The binder covers a surface of a Rhodotorula CENP-V/GFA domain-containing protein made of several strands, their neighbouring loops and the C-terminal tail of the modelled chain.

Target sequence: MATGKCNCGAISVTLKNGLPESSILCHCMSCRASSGSLFTVNLAVNKADLVIDGEQHLREYADKNTDSGSTLLRRFCGTCGSPIVSVVEGNDETQFLKGALFGKGIPKPAAEIFSRNFESWESARDGVHVAEAMPSH

The binder is a nanobody, numbered sequentially rather than by an antibody scheme.

Starting sequence: QVQLVESGGGLVQAGDSLRLSCAASGRTTDILVMGWFRQAPGKERERVASINNFDLSTDYADSVKGRFTISRDNAKRTLYLQMNTLKPEDTAVYYCAATYLDGTQYWGQGTQVTVSS

The predicted pose of the binder on its target:
């Protein structure tokens, strides 16, 4: 079991089966804007494993600025602005939970995506698979 | 990390429909793409249809567009291929495949589809 919380504490998240084996770093421009960082740390988890306490505090932004044309539902704390989870509209079984909500011990990324958006002073983490955009079929 | 088991193949006549299933078990949440491939005797394996798990986009081989539909049931961790208006040219062993973000790919054992004229 692993627990994380937003900055103000109004929302907490619990993974019943603990942290997944790996994370995913997304460098897309929307992830940069929504996080206030150069990337987001995503934990791809099953909805059944995720418990959110304080759901009444969640706000949602339907992000249509995606390469595929799919809508990404970005959920965040309405009080402190912390990003909580993102869900592709039509596929809520997979939850992209924000790893920054947890303390130390976040798993190493298996991949970094949208590397085309790296700043000139950025480089990929050692041993991590790198994709320039959303990996295709 | 993932185990894939196909089912639903068989012998049918031209014009018939058939639905293939692929049950996935093990580590599934970080699979990037799931898809169906096929291999006819004496030919190379070719991609038939695929679905990207992160954005739900789909892609189809030209030879099956409009006739085949890929779909999935995430709660059951099952991938489907609905094959309509089957032709003798669709005769092949059909394989389910899963590709992780790092490019690692896993395959099922395959299921035979035979379409008689």
């Amino acid at each position: 079991m692993a627990t994380g919380k937003c900055n103000c504490g109004a929302i907490s998240v619990t993974l019943k089966n603990g942290l997944p084996e790996s994370s995913i770093l997304c460098h897309c421009m929307s992830c940069r804007a929504s996080s206030g960082s150069l990337f987001t740390v995503n934990l791809a988890v099953n909805k059944a494993d995720l418990v959110i306490d304080g759901e009444q505090h969640l706000r949602e932004y339907a992000d249509k600025n995606t390469d595929s044309g799919s809508t990404l539902l970005r959920r965040f704390c309405g009080t402190c602005g912390s990003p909580i989870v993102s869900v592709v509209e039509g596929n809520d079984e997979t939850q992209f939970l924000k790893g920054a909500l947890f303390g130390k011990g976040i798993p190493k990324p298996a991949a970094e995506i949208f590397s085309r958006n790296f700043e000139s002073w950025e480089s990929a983490r050692d041993g991590v698979h790198v994709a320039e955009a959303m990996p295709s079929h | 990390q993932v185990q894939l088991v196909e089912s639903g193949g068989g012998l049918v006549q031209a014009g018939d429909s058939l639905r293939l299933s692929c049950a996935a078990s093990g580590r599934t949440t970080d699979i990037l793409v799931m898809g169906w491939f096929r291999q006819a005797p004496g030919k190379e394996r070719e991609r038939v249809a695929s679905i990207n798990n992160f954005d739900l986009s789909t892609d189809y081989a030209d030879s099956v567009k409009g006739r085949f539909t890929i779909s999935r049931d995430n709660a059951k961790r099952t991938l489907y291929l609905q094959m309509n208006t089957l032709k003798p040219e669709d005769t092949a062993v059909y394989y389910c495949a899963a590709t992780y973000l790092d490019g690692t790919q896993y395959w099922g054992q395959g299921t035979q589809v035979t379409v008689s004229s």

All structures and effects described here are computed, and none has been confirmed by experiment. Each variant is built on and compared with the current lead, initially the starting design.

## Positions 56 and 102

Changing L to T at position 56 in CDR2 and D to S at position 102 in CDR3 is predicted to diminish binding. Leucine rests against target V88, G90 and N91, whereas the shorter threonine reaches only N91. Either residue at 102 just grazes target H129. Lost nonpolar contact is a plausible cost, but the two mutations share the result.

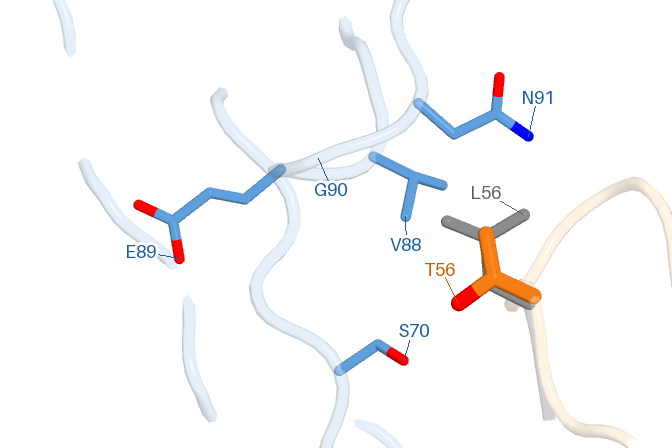
L to T at position 56 beside target V88, G90 and N91, with the old side chain gray, the new one orange and target residues blue. The close-ups each come from a single predicted structure, whose polar contacts are dashed; a bond that most other predictions lack is treated as absent in the text.

## Positions 50 and 55

With S to M at position 50 and D to S at position 55, both in CDR2, the modelled interface deteriorates sharply. In the lead, S50 hydrogen-bonds to target H137, while D55 lies against target S68 and bonds through its backbone to S70. Methionine is bulkier and lacks serine's hydroxyl, but the variant has no reliable pose from which to assign blame.

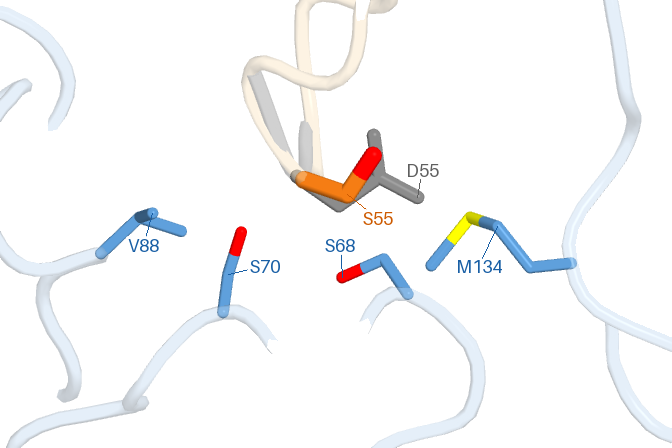
D to S at position 55, overlaid on the lead's pose, near target S68 and S70.

## Position 32

The CDR1 mutation L to F at position 32 is predicted to leave binding essentially unchanged. Both side chains lean on target P135, which suggests room for either an aliphatic or an aromatic partner. Leucine stays.

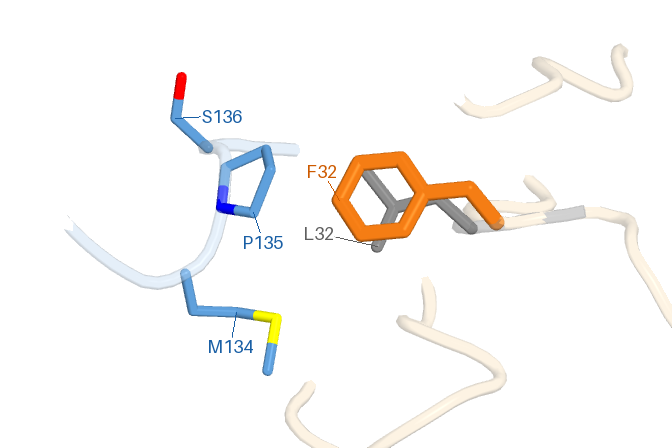
L to F at position 32 beside target M134, P135 and S136.

## Position 102

Replacing D with R at position 102 is predicted to be harmless, though no improvement. Aspartate skims target H129, while the longer arginine reaches A110. Elsewhere, binder D55 gains contact with target M134 and binder T29 loses a hydrogen bond. This site apparently tolerates either charge, and the lead is unchanged.

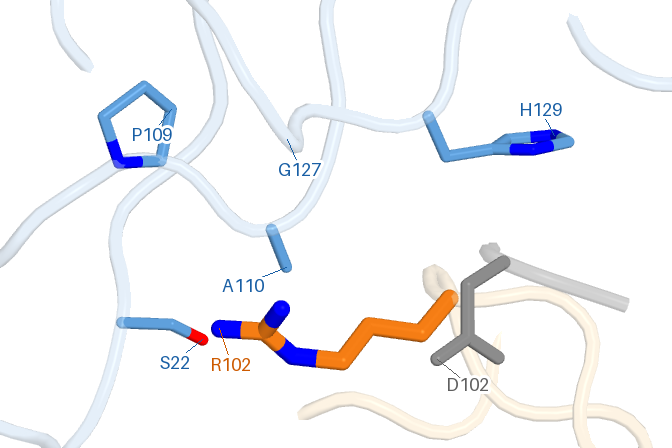
D to R at position 102 near target A110 and H129.

## Position 29

In CDR1, T to P at position 29 is predicted to boost binding greatly. Proline keeps threonine's packing against target A44, V45 and N46, and trades a hydrogen bond to the A44 backbone for one from its own backbone to target T94. Framework N74 gains a bond to the backbone of target G90, although binder R27 loses its salt bridge with target E21. Proline restricts backbone motion and may hold the loop in a shape that suits these strands. This variant becomes the current lead.

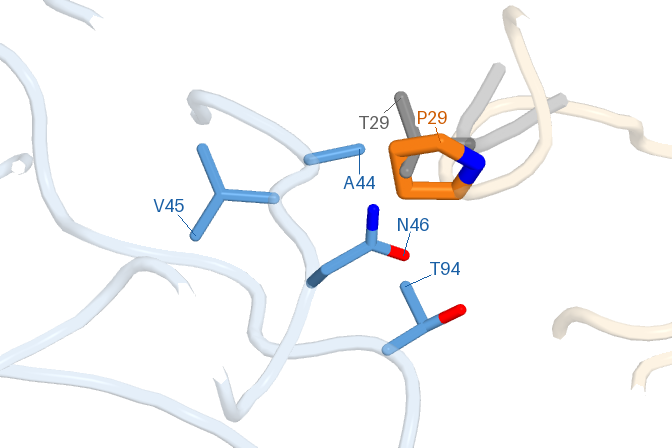
T to P at position 29 with target A44, V45, N46 and T94.

## Positions 32 and 55

The variant with L to V at position 32 and D to K at position 55 is predicted to bind much more weakly. Valine shortens the side chain facing target P135, and lysine reverses the charge beside target S68 and S70. No dependable pose emerges, so either could be responsible.

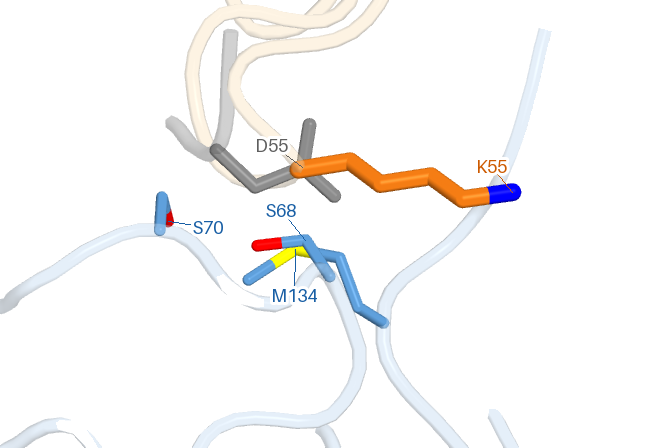
D to K at position 55, overlaid on the lead's pose, near target S68, S70 and M134.

## Positions 54 and 56

Combining F to L at position 54 with L to K at position 56 is predicted to be very harmful. In the lead, these CDR2 residues cover largely nonpolar ground: F54 meets target I24, F96 and M134, and L56 meets V88 and G90. Removing a ring and adding a charge may both suit it poorly, though the variant's placement is too uncertain to show this.

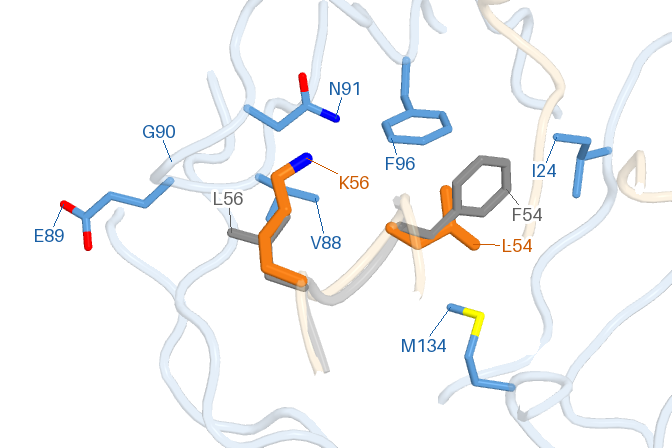
F to L at position 54 and L to K at position 56, overlaid on the lead's pose, with target I24, V88, G90, F96 and M134.

## Position 102 again

On its own, D to S at position 102 is predicted to diminish binding. Aspartate now packs against target H129, but serine holds no consistent contact. The backbone hydrogen bonds from binder L101 to target H129 and from binder P29 to target T94 also vanish. Given arginine's earlier tolerance, reach may matter more than charge.

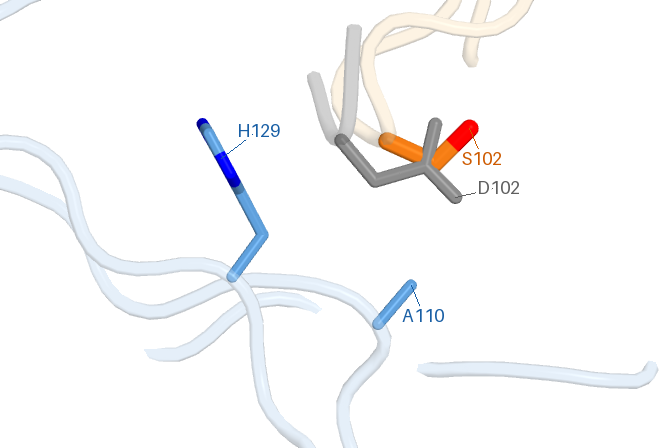
D to S at position 102 near target A110 and H129.

## Positions 32 and 58

With L to F at position 32 and, in CDR2, T to I at position 58, the modelled interface improves. The new ring spans target M134 as well as P135, while residue 58 only brushes target H137, as before. Binder N52 exchanges its hydrogen bond to the P135 backbone for packing on H137, and binder F54 lets go of M134. Since F32 alone was neutral in the starting design and I58 is untested alone, neither can claim the gain. Both enter the current lead.

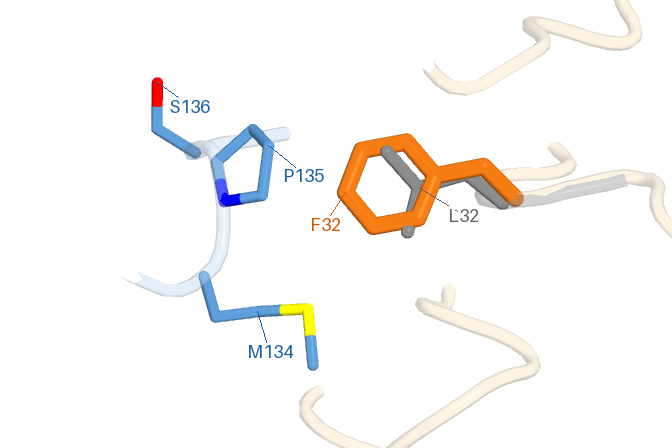
L to F at position 32 with target M134, P135 and S136.

## Position 101

In CDR3, L to F at position 101 is predicted to be harmful. Leucine nestles among target I24, A111, I113 and P135, with its backbone bonded to H129. Phenylalanine retains only I24 and I113, and binder F54 loses touch with I24. The flat, larger ring probably fits this hydrophobic site less well.

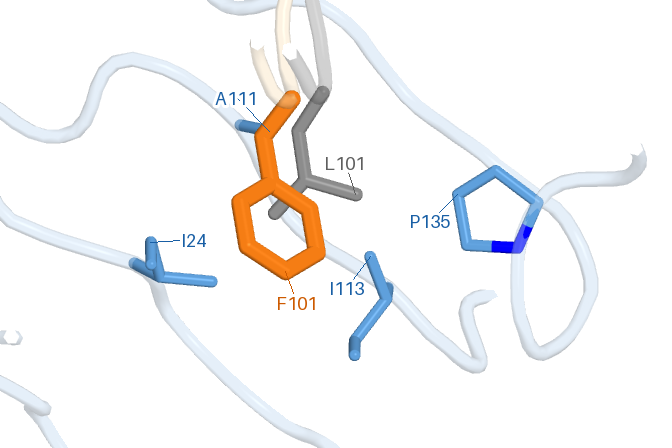
L to F at position 101 among target I24, A111, I113 and P135.

## Position 52

Switching N to E at position 52 in CDR2 is predicted to diminish binding severely. Asparagine sits against target H137, and the variant yields no trustworthy pose. A longer, negatively charged side chain may be hard to accommodate against the tail.

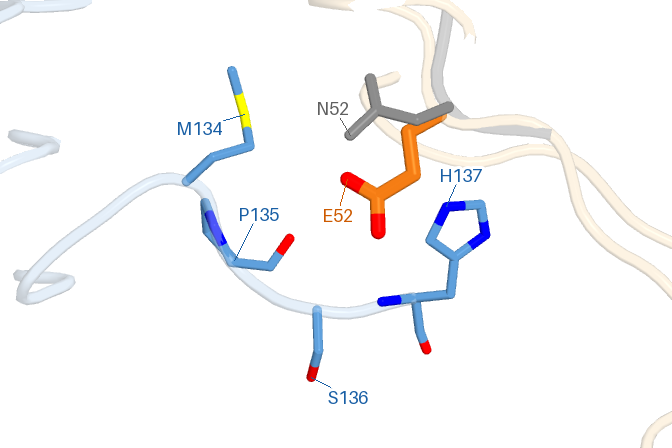
N to E at position 52, overlaid on the lead's pose, near target P135 and H137.

## Positions 50 and 54

The variant carrying S to E at position 50 and F to W at position 54 is predicted to bind far more weakly. Tryptophan keeps phenylalanine's contacts with target I24 and F96. Glutamate still touches target H137 but lacks serine's hydrogen bond. Binder V33 gains contact with H137, while S57 loses its backbone bond to it and D59 its packing. This points toward a disturbed hold on the tail, without clearing tryptophan.

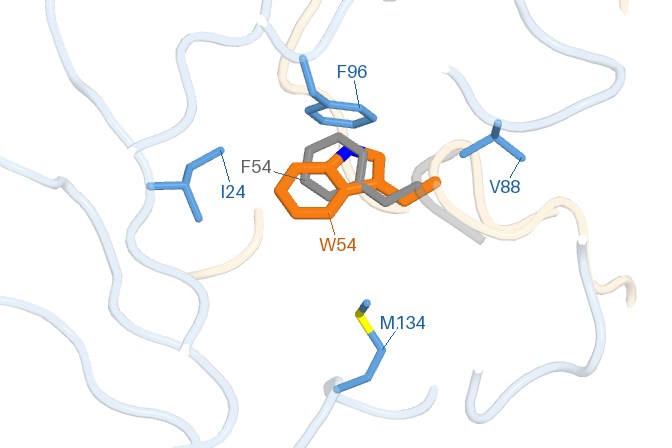
F to W at position 54 with target I24, V88, F96 and M134.

## Positions 30 and 105

After D to G at position 30 in CDR1 and Q to E at position 105 in CDR3, the modelled interface deteriorates markedly. The faint contacts of D30 with target S22 and A44 disappear, and neither residue at 105 engages the target. Hydrogen bonds from binder P29 to target T94 and from framework R77 to target N46 are lost. Glycine might loosen CDR1, but the direct contacts explain little of so large an effect.

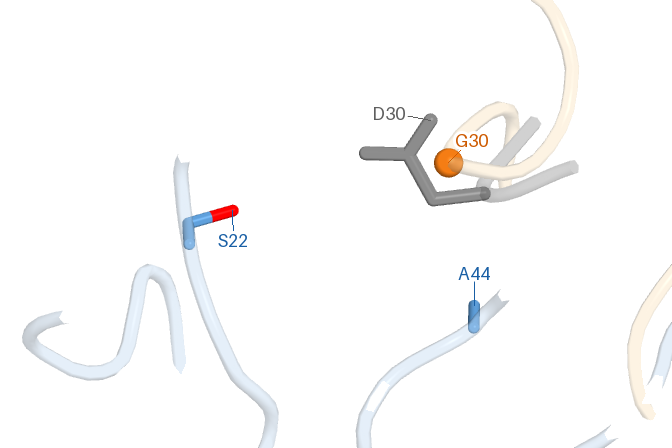
D to G at position 30 near target S22 and A44.

## Positions 52 and 56

Pairing N to S at position 52 with L to I at position 56 is predicted to be highly harmful. Serine shortens the side chain against target H137, and isoleucine moves a branch closer to the backbone beside target V88 and G90. Both changes look mild, yet the variant finds no convincing pose, and their effects cannot be separated.

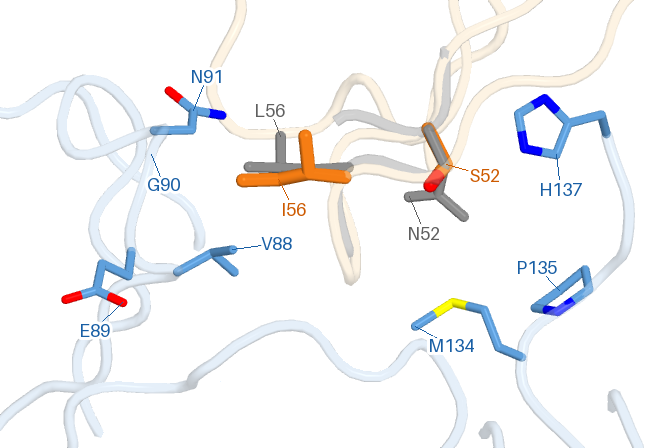
N to S at position 52 and L to I at position 56, overlaid on the lead's pose, with target V88, G90 and H137.

## Positions 53 and 59

In CDR2, N to A at position 53 with D to R at position 59 is predicted to diminish binding greatly. Residue 53 loses its backbone bond to target N91 and merely grazes F96. Arginine keeps aspartate's contact with target H137 and adds a bond to its backbone. Binder R47 and N52 also gain bonds to the tail, but the pose shifts and binder P29 leaves target A44, V45 and N46. The new bonds apparently cannot make up for that loss.

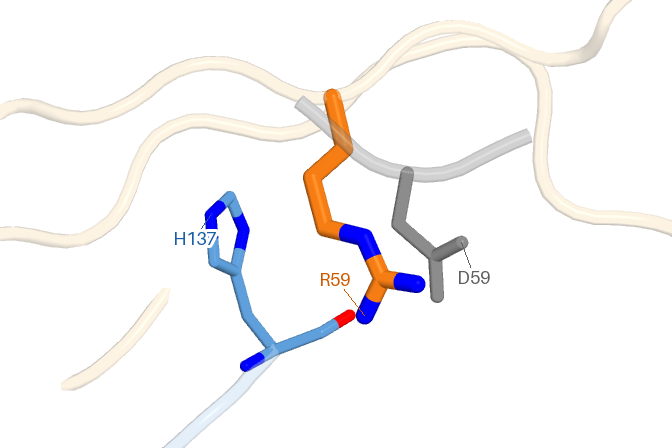
D to R at position 59 beside target H137.

## What the target wants

The best design overall carries T to P at position 29, L to F at position 32 and T to I at position 58. It is predicted to bind far more tightly than the starting design, with a confidently modelled interface.

Final sequence: QVQLVESGGGLVQAGDSLRLSCAASGRTPDIFVMGWFRQAPGKERERVASINNFDLSIDYADSVKGRFTISRDNAKRTLYLQMNTLKPEDTAVYYCAATYLDGTQYWGQGTQVTVSS

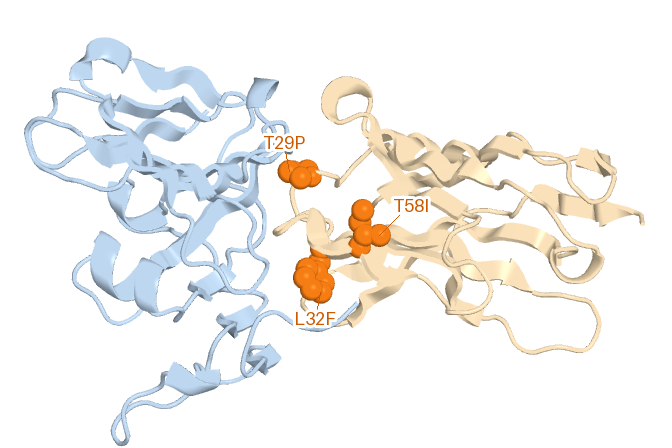
The final complex, with the target pale blue, the binder pale orange and side chains that differ from the start as orange spheres.

The predictions favor proline at binder position 29 against target A44 to N46, and leucine rather than phenylalanine at 101 among target I24, A111, I113 and P135. Position 32 accepts leucine or phenylalanine against target P135, with phenylalanine and I58 favored as a pair. Position 102 appears to need more reach than serine offers.

They also favor keeping the rest of CDR2: nonpolar F54 and L56 over target I24, F96, V88 and G90, N53 and D55 bonding through their backbones to target N91 and S70, and compact, polar S50, N52, S57 and D59 around target H137. Most of that evidence comes from paired mutations. Avoid glutamate at 52, and be wary of changes that loosen CDR1 or draw it off the target's strands, even when they add bonds elsewhere.